Biochemist: The target is the aromatic-ring-hydroxylating dioxygenase subunit beta from Betaproteobacteria.

Target sequence: MNEIEEARILGRVDRLQSAYVDCIDNDRLESWQEFFTEECLYRILPRESYLNGWPAGLMHCEGRGMLRDRILSLRRANIYEPHWYRHLVSSMRLKGEEQGGWRLHTNFAIVRTMRTGEQSLFVAGFYDDVVVEQAGKLLFRERTVVLDSNRVDTLLVIPV

Starting minibinder: SRKFRKFLEKMFEIIEKYPKDERVQELFRDYINKGFANVREGDEEDFDKLVDEFEEKVKRLRQ

Structural biologist: Both the complex structures and the effects on binding are computed rather than measured.

Biochemist: What does changing binder Phe36 to Asn do?

Structural biologist: Phe36, in helix 2, lies against target Met59, Cys61, Met66, Asp69 and Arg70, and shares a backbone hydrogen bond with target His60. The modelled interaction gets weaker. The mutant has no reliable placement, probably because a small amide cannot cover that partly hydrophobic patch.

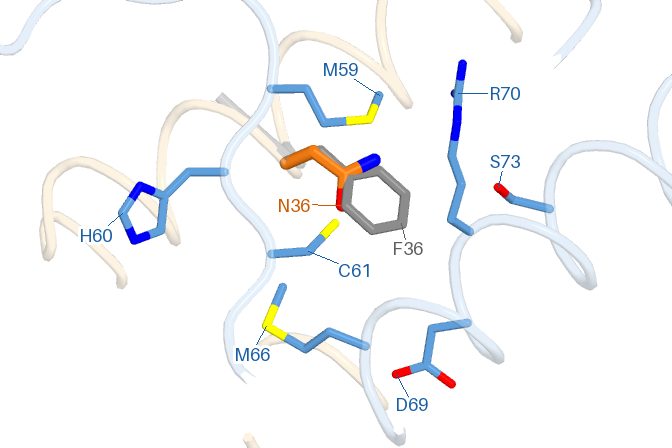
Phe36 to Asn is overlaid on the earlier pose, with the old side chain gray, the new one orange and target residues, including Met59 and Met66, blue. Throughout, dashed lines are the polar contacts of just the one model drawn; only those that persist from model to model count as bonds in the text.

Biochemist: What about Asp21 to Asn, Glu22 to Asn and Phe36 to Leu together?

Structural biologist: Loop residue Asp21 has no consistent partner, Glu22 in helix 2 touches target Tyr80, and Phe36 covers the methionine patch. This mutant is predicted to bind far worse. Its position is uncertain; losing the ring may contribute, but the three effects cannot be separated.

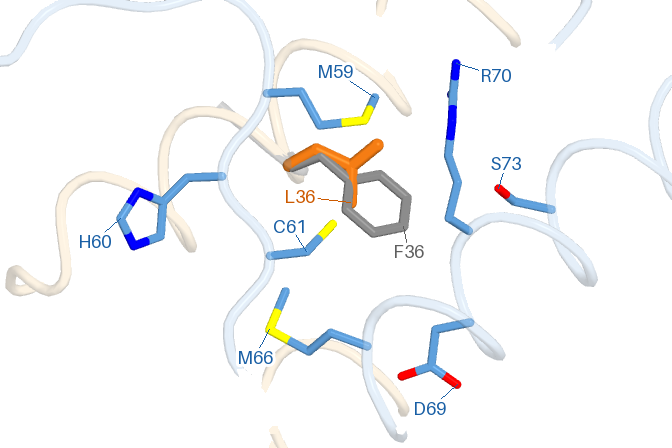
Phe36 to Leu is overlaid on the earlier pose beside target Met59 and Met66.

Biochemist: And Ala37 to Pro?

Structural biologist: Ala37, in helix 2, touches target Leu58. Predicted binding is worse. No clear docking emerges, perhaps because proline distorts the helix beside binder Phe36.

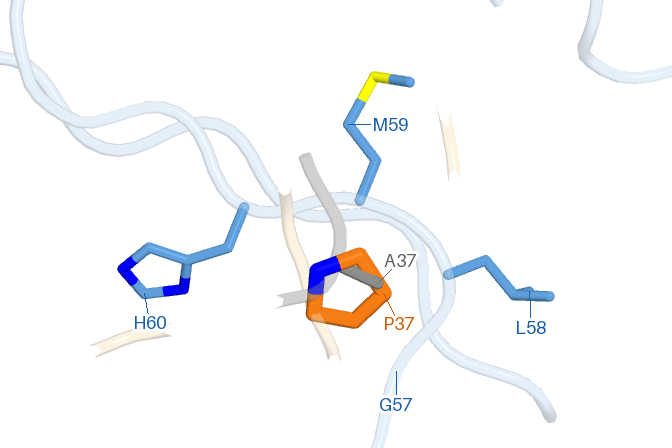
Ala37 to Pro is superimposed on the earlier pose near target Leu58.

Biochemist: How does Phe36 to Ile fare?

Structural biologist: It replaces the ring lying against target Met59 and Met66, and the modelled interaction weakens. The placement is unreliable. Isoleucine is hydrophobic too, so size and flat shape probably matter here.

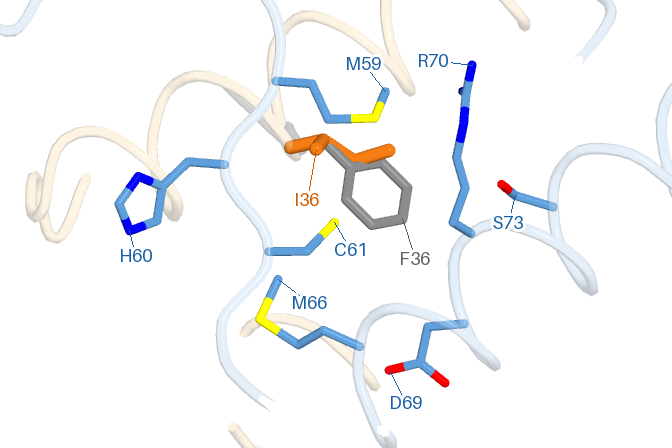
Phe36 to Ile is overlaid on the earlier pose near target Met59 and Met66.

Biochemist: What happens with Glu26 to Ala?

Structural biologist: Glu26, in helix 2, makes no lasting target contact. Predicted binding is about the same. Alanine also finds no partner, and binder Arg29 loses its contact with target Leu156. The starting sequence remains the best design so far.

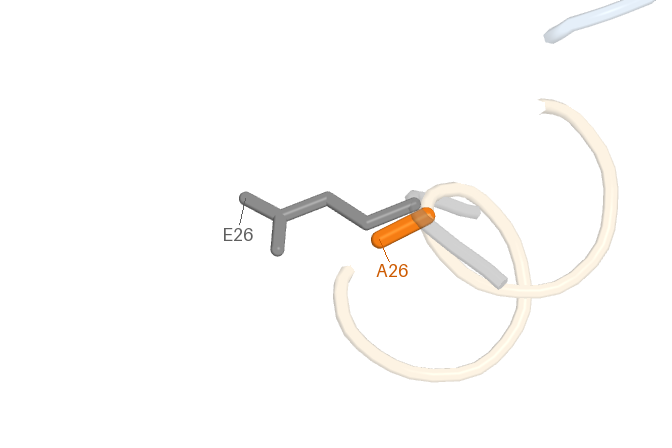
Glu26 to Ala is shown with no target residue close enough to draw.

Biochemist: And Phe12 to His?

Structural biologist: Phe12, in helix 1, rests against target Leu72, Ser73 and Arg76. The mutant is predicted to bind worse. It has no dependable pose, suggesting that a smaller, more polar ring suits this surface poorly.

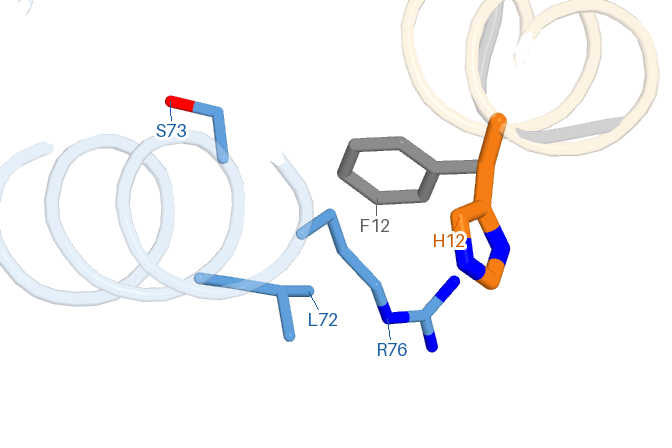
Phe12 to His is overlaid on the earlier pose beside target Leu72, Ser73 and Arg76.

Biochemist: What about Leu8 to Thr?

Structural biologist: Leu8, in helix 1, leans on target Asp69. The modelled interaction gets weaker. The new contacts are uncertain, but threonine's shorter reach and lower helix preference could both count against it.

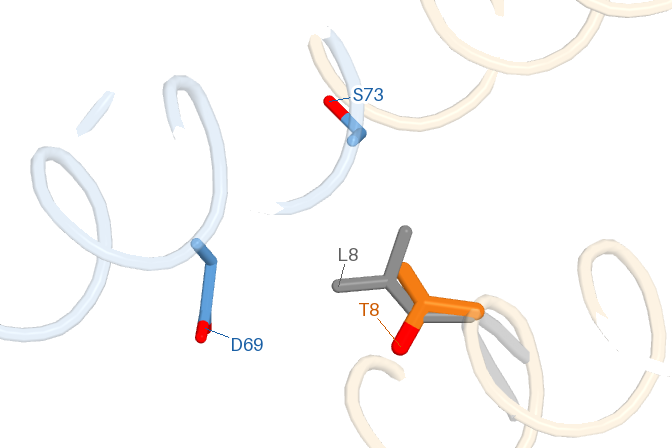
Leu8 to Thr is superimposed on the earlier pose near target Asp69 and Ser73.

Biochemist: And Leu8 to Phe?

Structural biologist: Replacing that same leucine beside target Asp69 again worsens predicted binding. No convincing pose appears. Since smaller and larger side chains both lose ground, leucine's particular shape may matter.

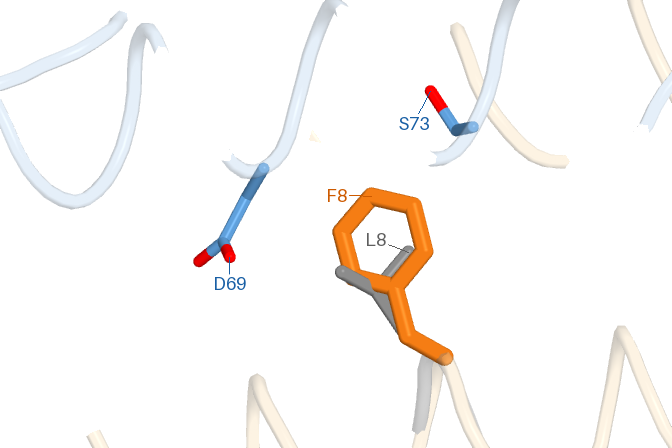
Leu8 to Phe is overlaid on the earlier pose near target Asp69 and Ser73.

Biochemist: What does Arg29 to His do?

Structural biologist: Arg29, in helix 2, touches target Ala77 and Leu156. The modelled interaction gets stronger, making this the best design so far. His29 meets target Leu74, Ala77, Ile79 and Leu155, a nonpolar cluster that probably prefers a compact ring to a long, charged chain. Binder Asn33 trades packing against target Leu156 for a hydrogen bond to its backbone, while binder Val39 loses touch with target His60.

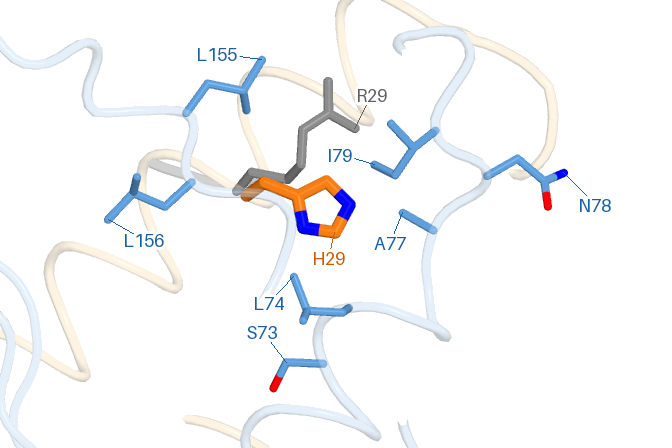
Arg29 to His is shown among target Leu74, Ala77, Ile79 and Leu155.

Biochemist: With His29 in place, what about Val39 to Asp?

Structural biologist: Val39, at the end of helix 2, contacts target Met66. Predicted binding is far worse. The mutant cannot be placed reliably, plausibly because burying a charge against methionine is costly.

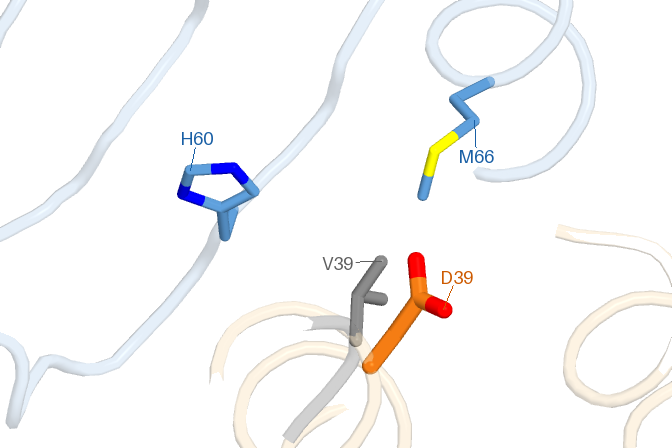
Val39 to Asp is overlaid on the earlier pose beside target His60 and Met66.

Biochemist: And Leu8 to Tyr?

Structural biologist: Leu8 still sits against target Asp69. The modelled interaction becomes much weaker, with no trustworthy pose. Tyrosine may crowd the site, consistent with a need for a medium-sized aliphatic side chain.

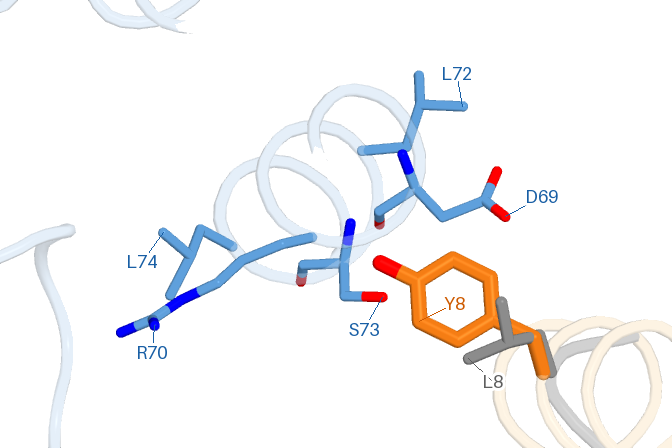
Leu8 to Tyr is superimposed on the earlier pose near target Asp69, Leu72 and Ser73.

Biochemist: How about Phe28 to Tyr?

Structural biologist: Phe28, in helix 2, lies against target Arg76 and Ala77. The mutant is predicted to bind better and is carried forward. Tyr28 keeps those contacts, touches target Ser73 and hydrogen-bonds to its backbone, so the added hydroxyl probably anchors the ring. Binder His29 gains a hydrogen bond to the backbone of target Asn78 and contact with target Val157. Binder Gln25 reaches target Tyr80, although binder Phe36 loses target Met59.

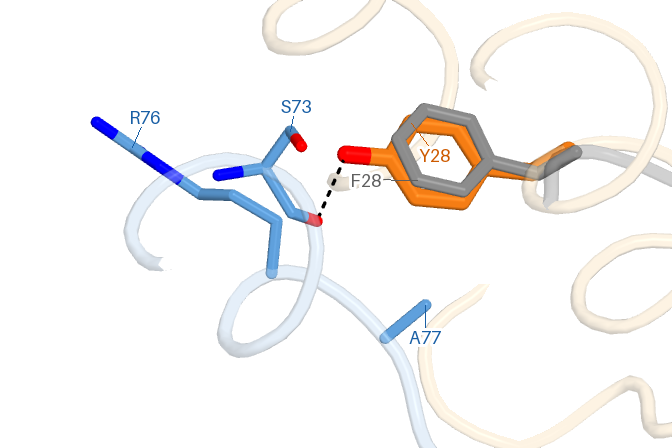
Phe28 to Tyr is shown with target Ser73, Arg76 and Ala77.

Biochemist: What about combining Glu16 to Asp, Glu22 to Pro and Asp30 to Gln?

Structural biologist: Glu16, in helix 1, has no regular partner; in helix 2, Glu22 touches target Tyr80 and Asp30 touches target Leu155. The modelled interaction strengthens, and all three substitutions are kept. Asp16 forms a salt bridge with target Arg76, while Pro22 and Gln30 retain their predecessors' contacts. The charge pair may help, as may proline at the start of a helix, but none can be credited alone.

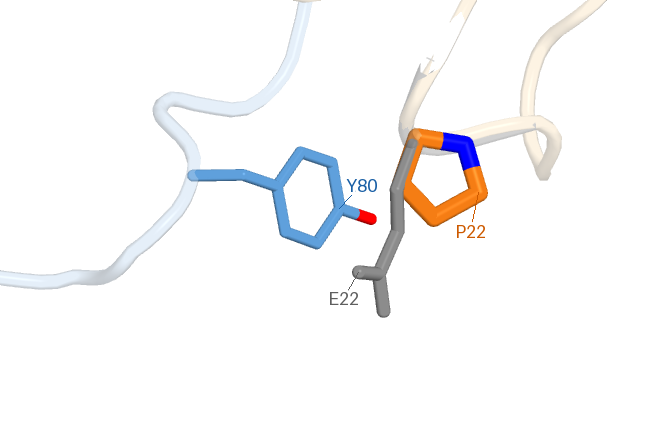
Glu22 to Pro is shown beside target Tyr80.

Biochemist: And Ile32 to Leu, Ala37 to Ser and Arg40 to Ala together?

Structural biologist: Ile32 and Ala37 in helix 2 touch target Ser73 and Leu58 respectively, and loop residue Arg40 touches target His60. Predicted binding hardly changes, so these are not kept. Each replacement holds the same partner, which may explain the tolerance, though binder Phe36 loses contact with target Asp69.

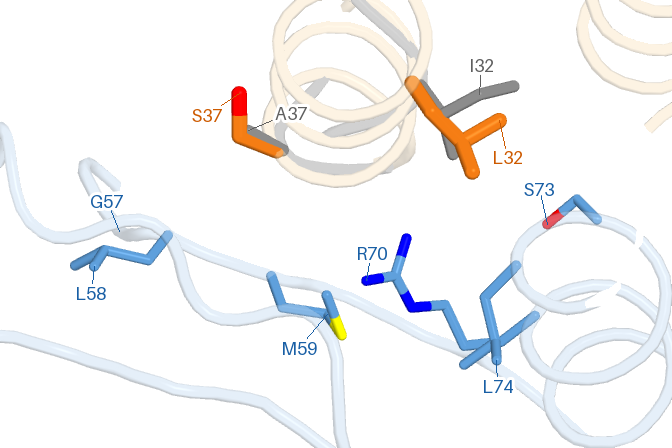
Ala37 to Ser and Ile32 to Leu are shown near target Leu58 and Ser73.

Biochemist: What does Asp16 to Leu do?

Structural biologist: Asp16 makes the salt bridge with target Arg76. The mutant is predicted to bind worse. It docks differently, with Leu16 against target Leu58, suggesting that the charge pair helps set the binder's orientation.

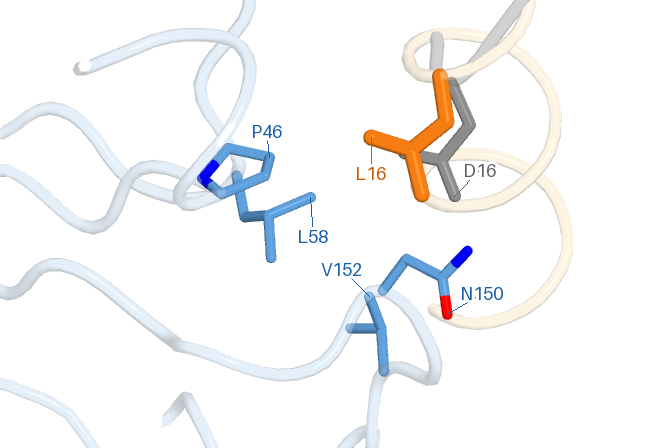
Asp16 to Leu is shown near target Pro46 and Leu58, with the old binder overlaid on the new pose.

Biochemist: And Arg40 to Pro?

Structural biologist: Arg40 touches target His60 from the loop after helix 2. The modelled interaction gets stronger, and Pro40 joins the best design so far. Its partner is unchanged, so the contacts do not explain the gain; proline may stiffen the loop.

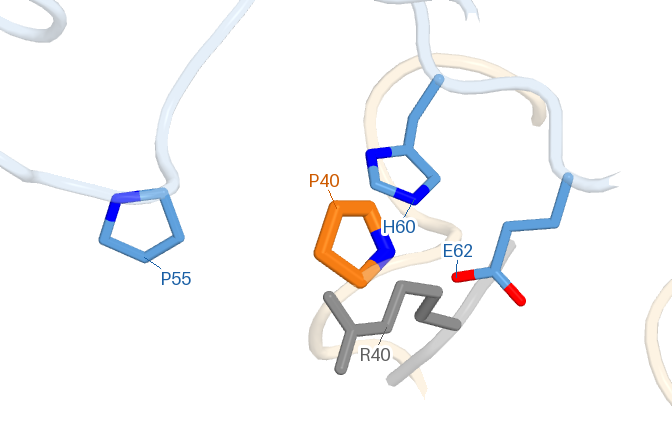
Arg40 to Pro is shown with target Pro55, His60 and Glu62.

Biochemist: How does Phe36 to Asn behave in this background?

Structural biologist: Here Phe36 spans target Met59, Cys61, Met66, Asp69 and Arg70, with its backbone bonded to target His60. Predicted binding is far worse. Asn36 touches target Met59 and His60 and hydrogen-bonds to the latter's backbone, but leaves the rest of the patch. Binder His29 loses its packing against target Ala77 and its bond to target Asn78, and binder Ala37 loses target Leu58, although binder Gln25 gains target Ile79. The ring probably helps seat the whole helix.

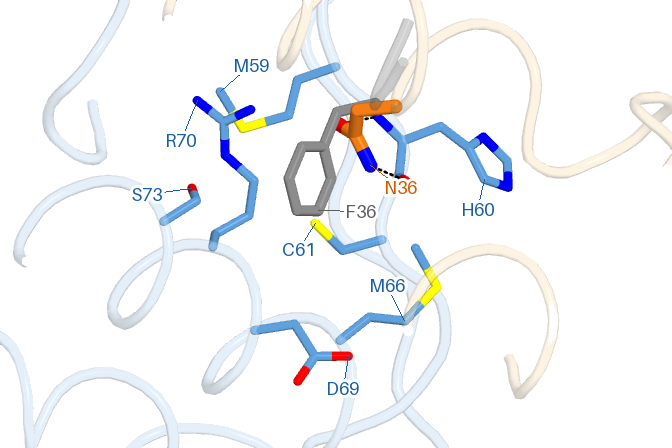
Phe36 to Asn is shown among target Met59, His60, Met66 and Arg70.

Biochemist: What about Pro22 to Phe?

Structural biologist: Pro22 rests against target Tyr80. The modelled interaction is essentially unchanged, so proline stays. Phe22 touches the same tyrosine, apparently with no advantage from its aromatic ring, and binder Phe12 loses contact with target Leu72.

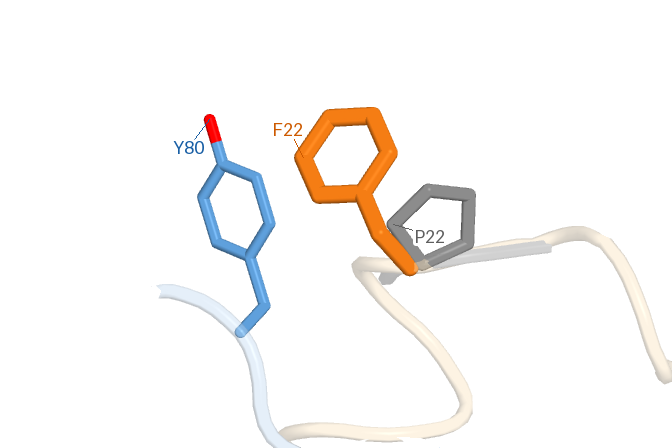
Pro22 to Phe is shown beside target Tyr80.

Biochemist: Which design is best overall?

Structural biologist: The one carrying Glu16 to Asp, Glu22 to Pro, Phe28 to Tyr, Arg29 to His, Asp30 to Gln and Arg40 to Pro. It is predicted to bind far better than the starting design, with a confidently modelled interface.

Its sequence is: SRKFRKFLEKMFEIIDKYPKDPRVQELYHQYINKGFANVPEGDEEDFDKLVDEFEEKVKRLRQ

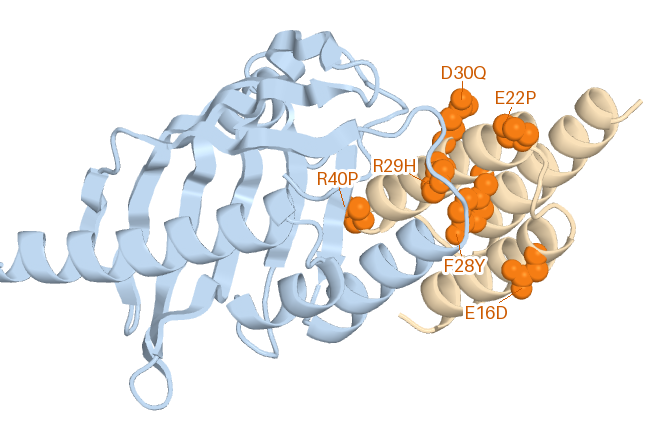
The final complex shows the target in pale blue and the binder in pale orange, with side chains that differ from the start as orange spheres.

Biochemist: What does this target want from a binder?

Structural biologist: The predictions favor hydrophobic side chains of the appropriate shape: binder Phe36 across the target's Met59 and Met66 patch, Val39 beside it, Phe12 against target Leu72, Ser73 and Arg76, and Leu8 against target Asp69. They also favor rings that both pack and hydrogen-bond to the target's backbone, as binder Tyr28 and His29 do, and an aspartate at binder position 16 facing target Arg76. Proline suits the loop at binder position 40, while positions 22 and 26 appear more tolerant.

In the binder, the predictions argue against smaller, nonaromatic residues at 36, histidine at 12, threonine or aromatic rings at 8, a negative charge at 39, proline within the helix at 37, and giving up the salt bridge at 16.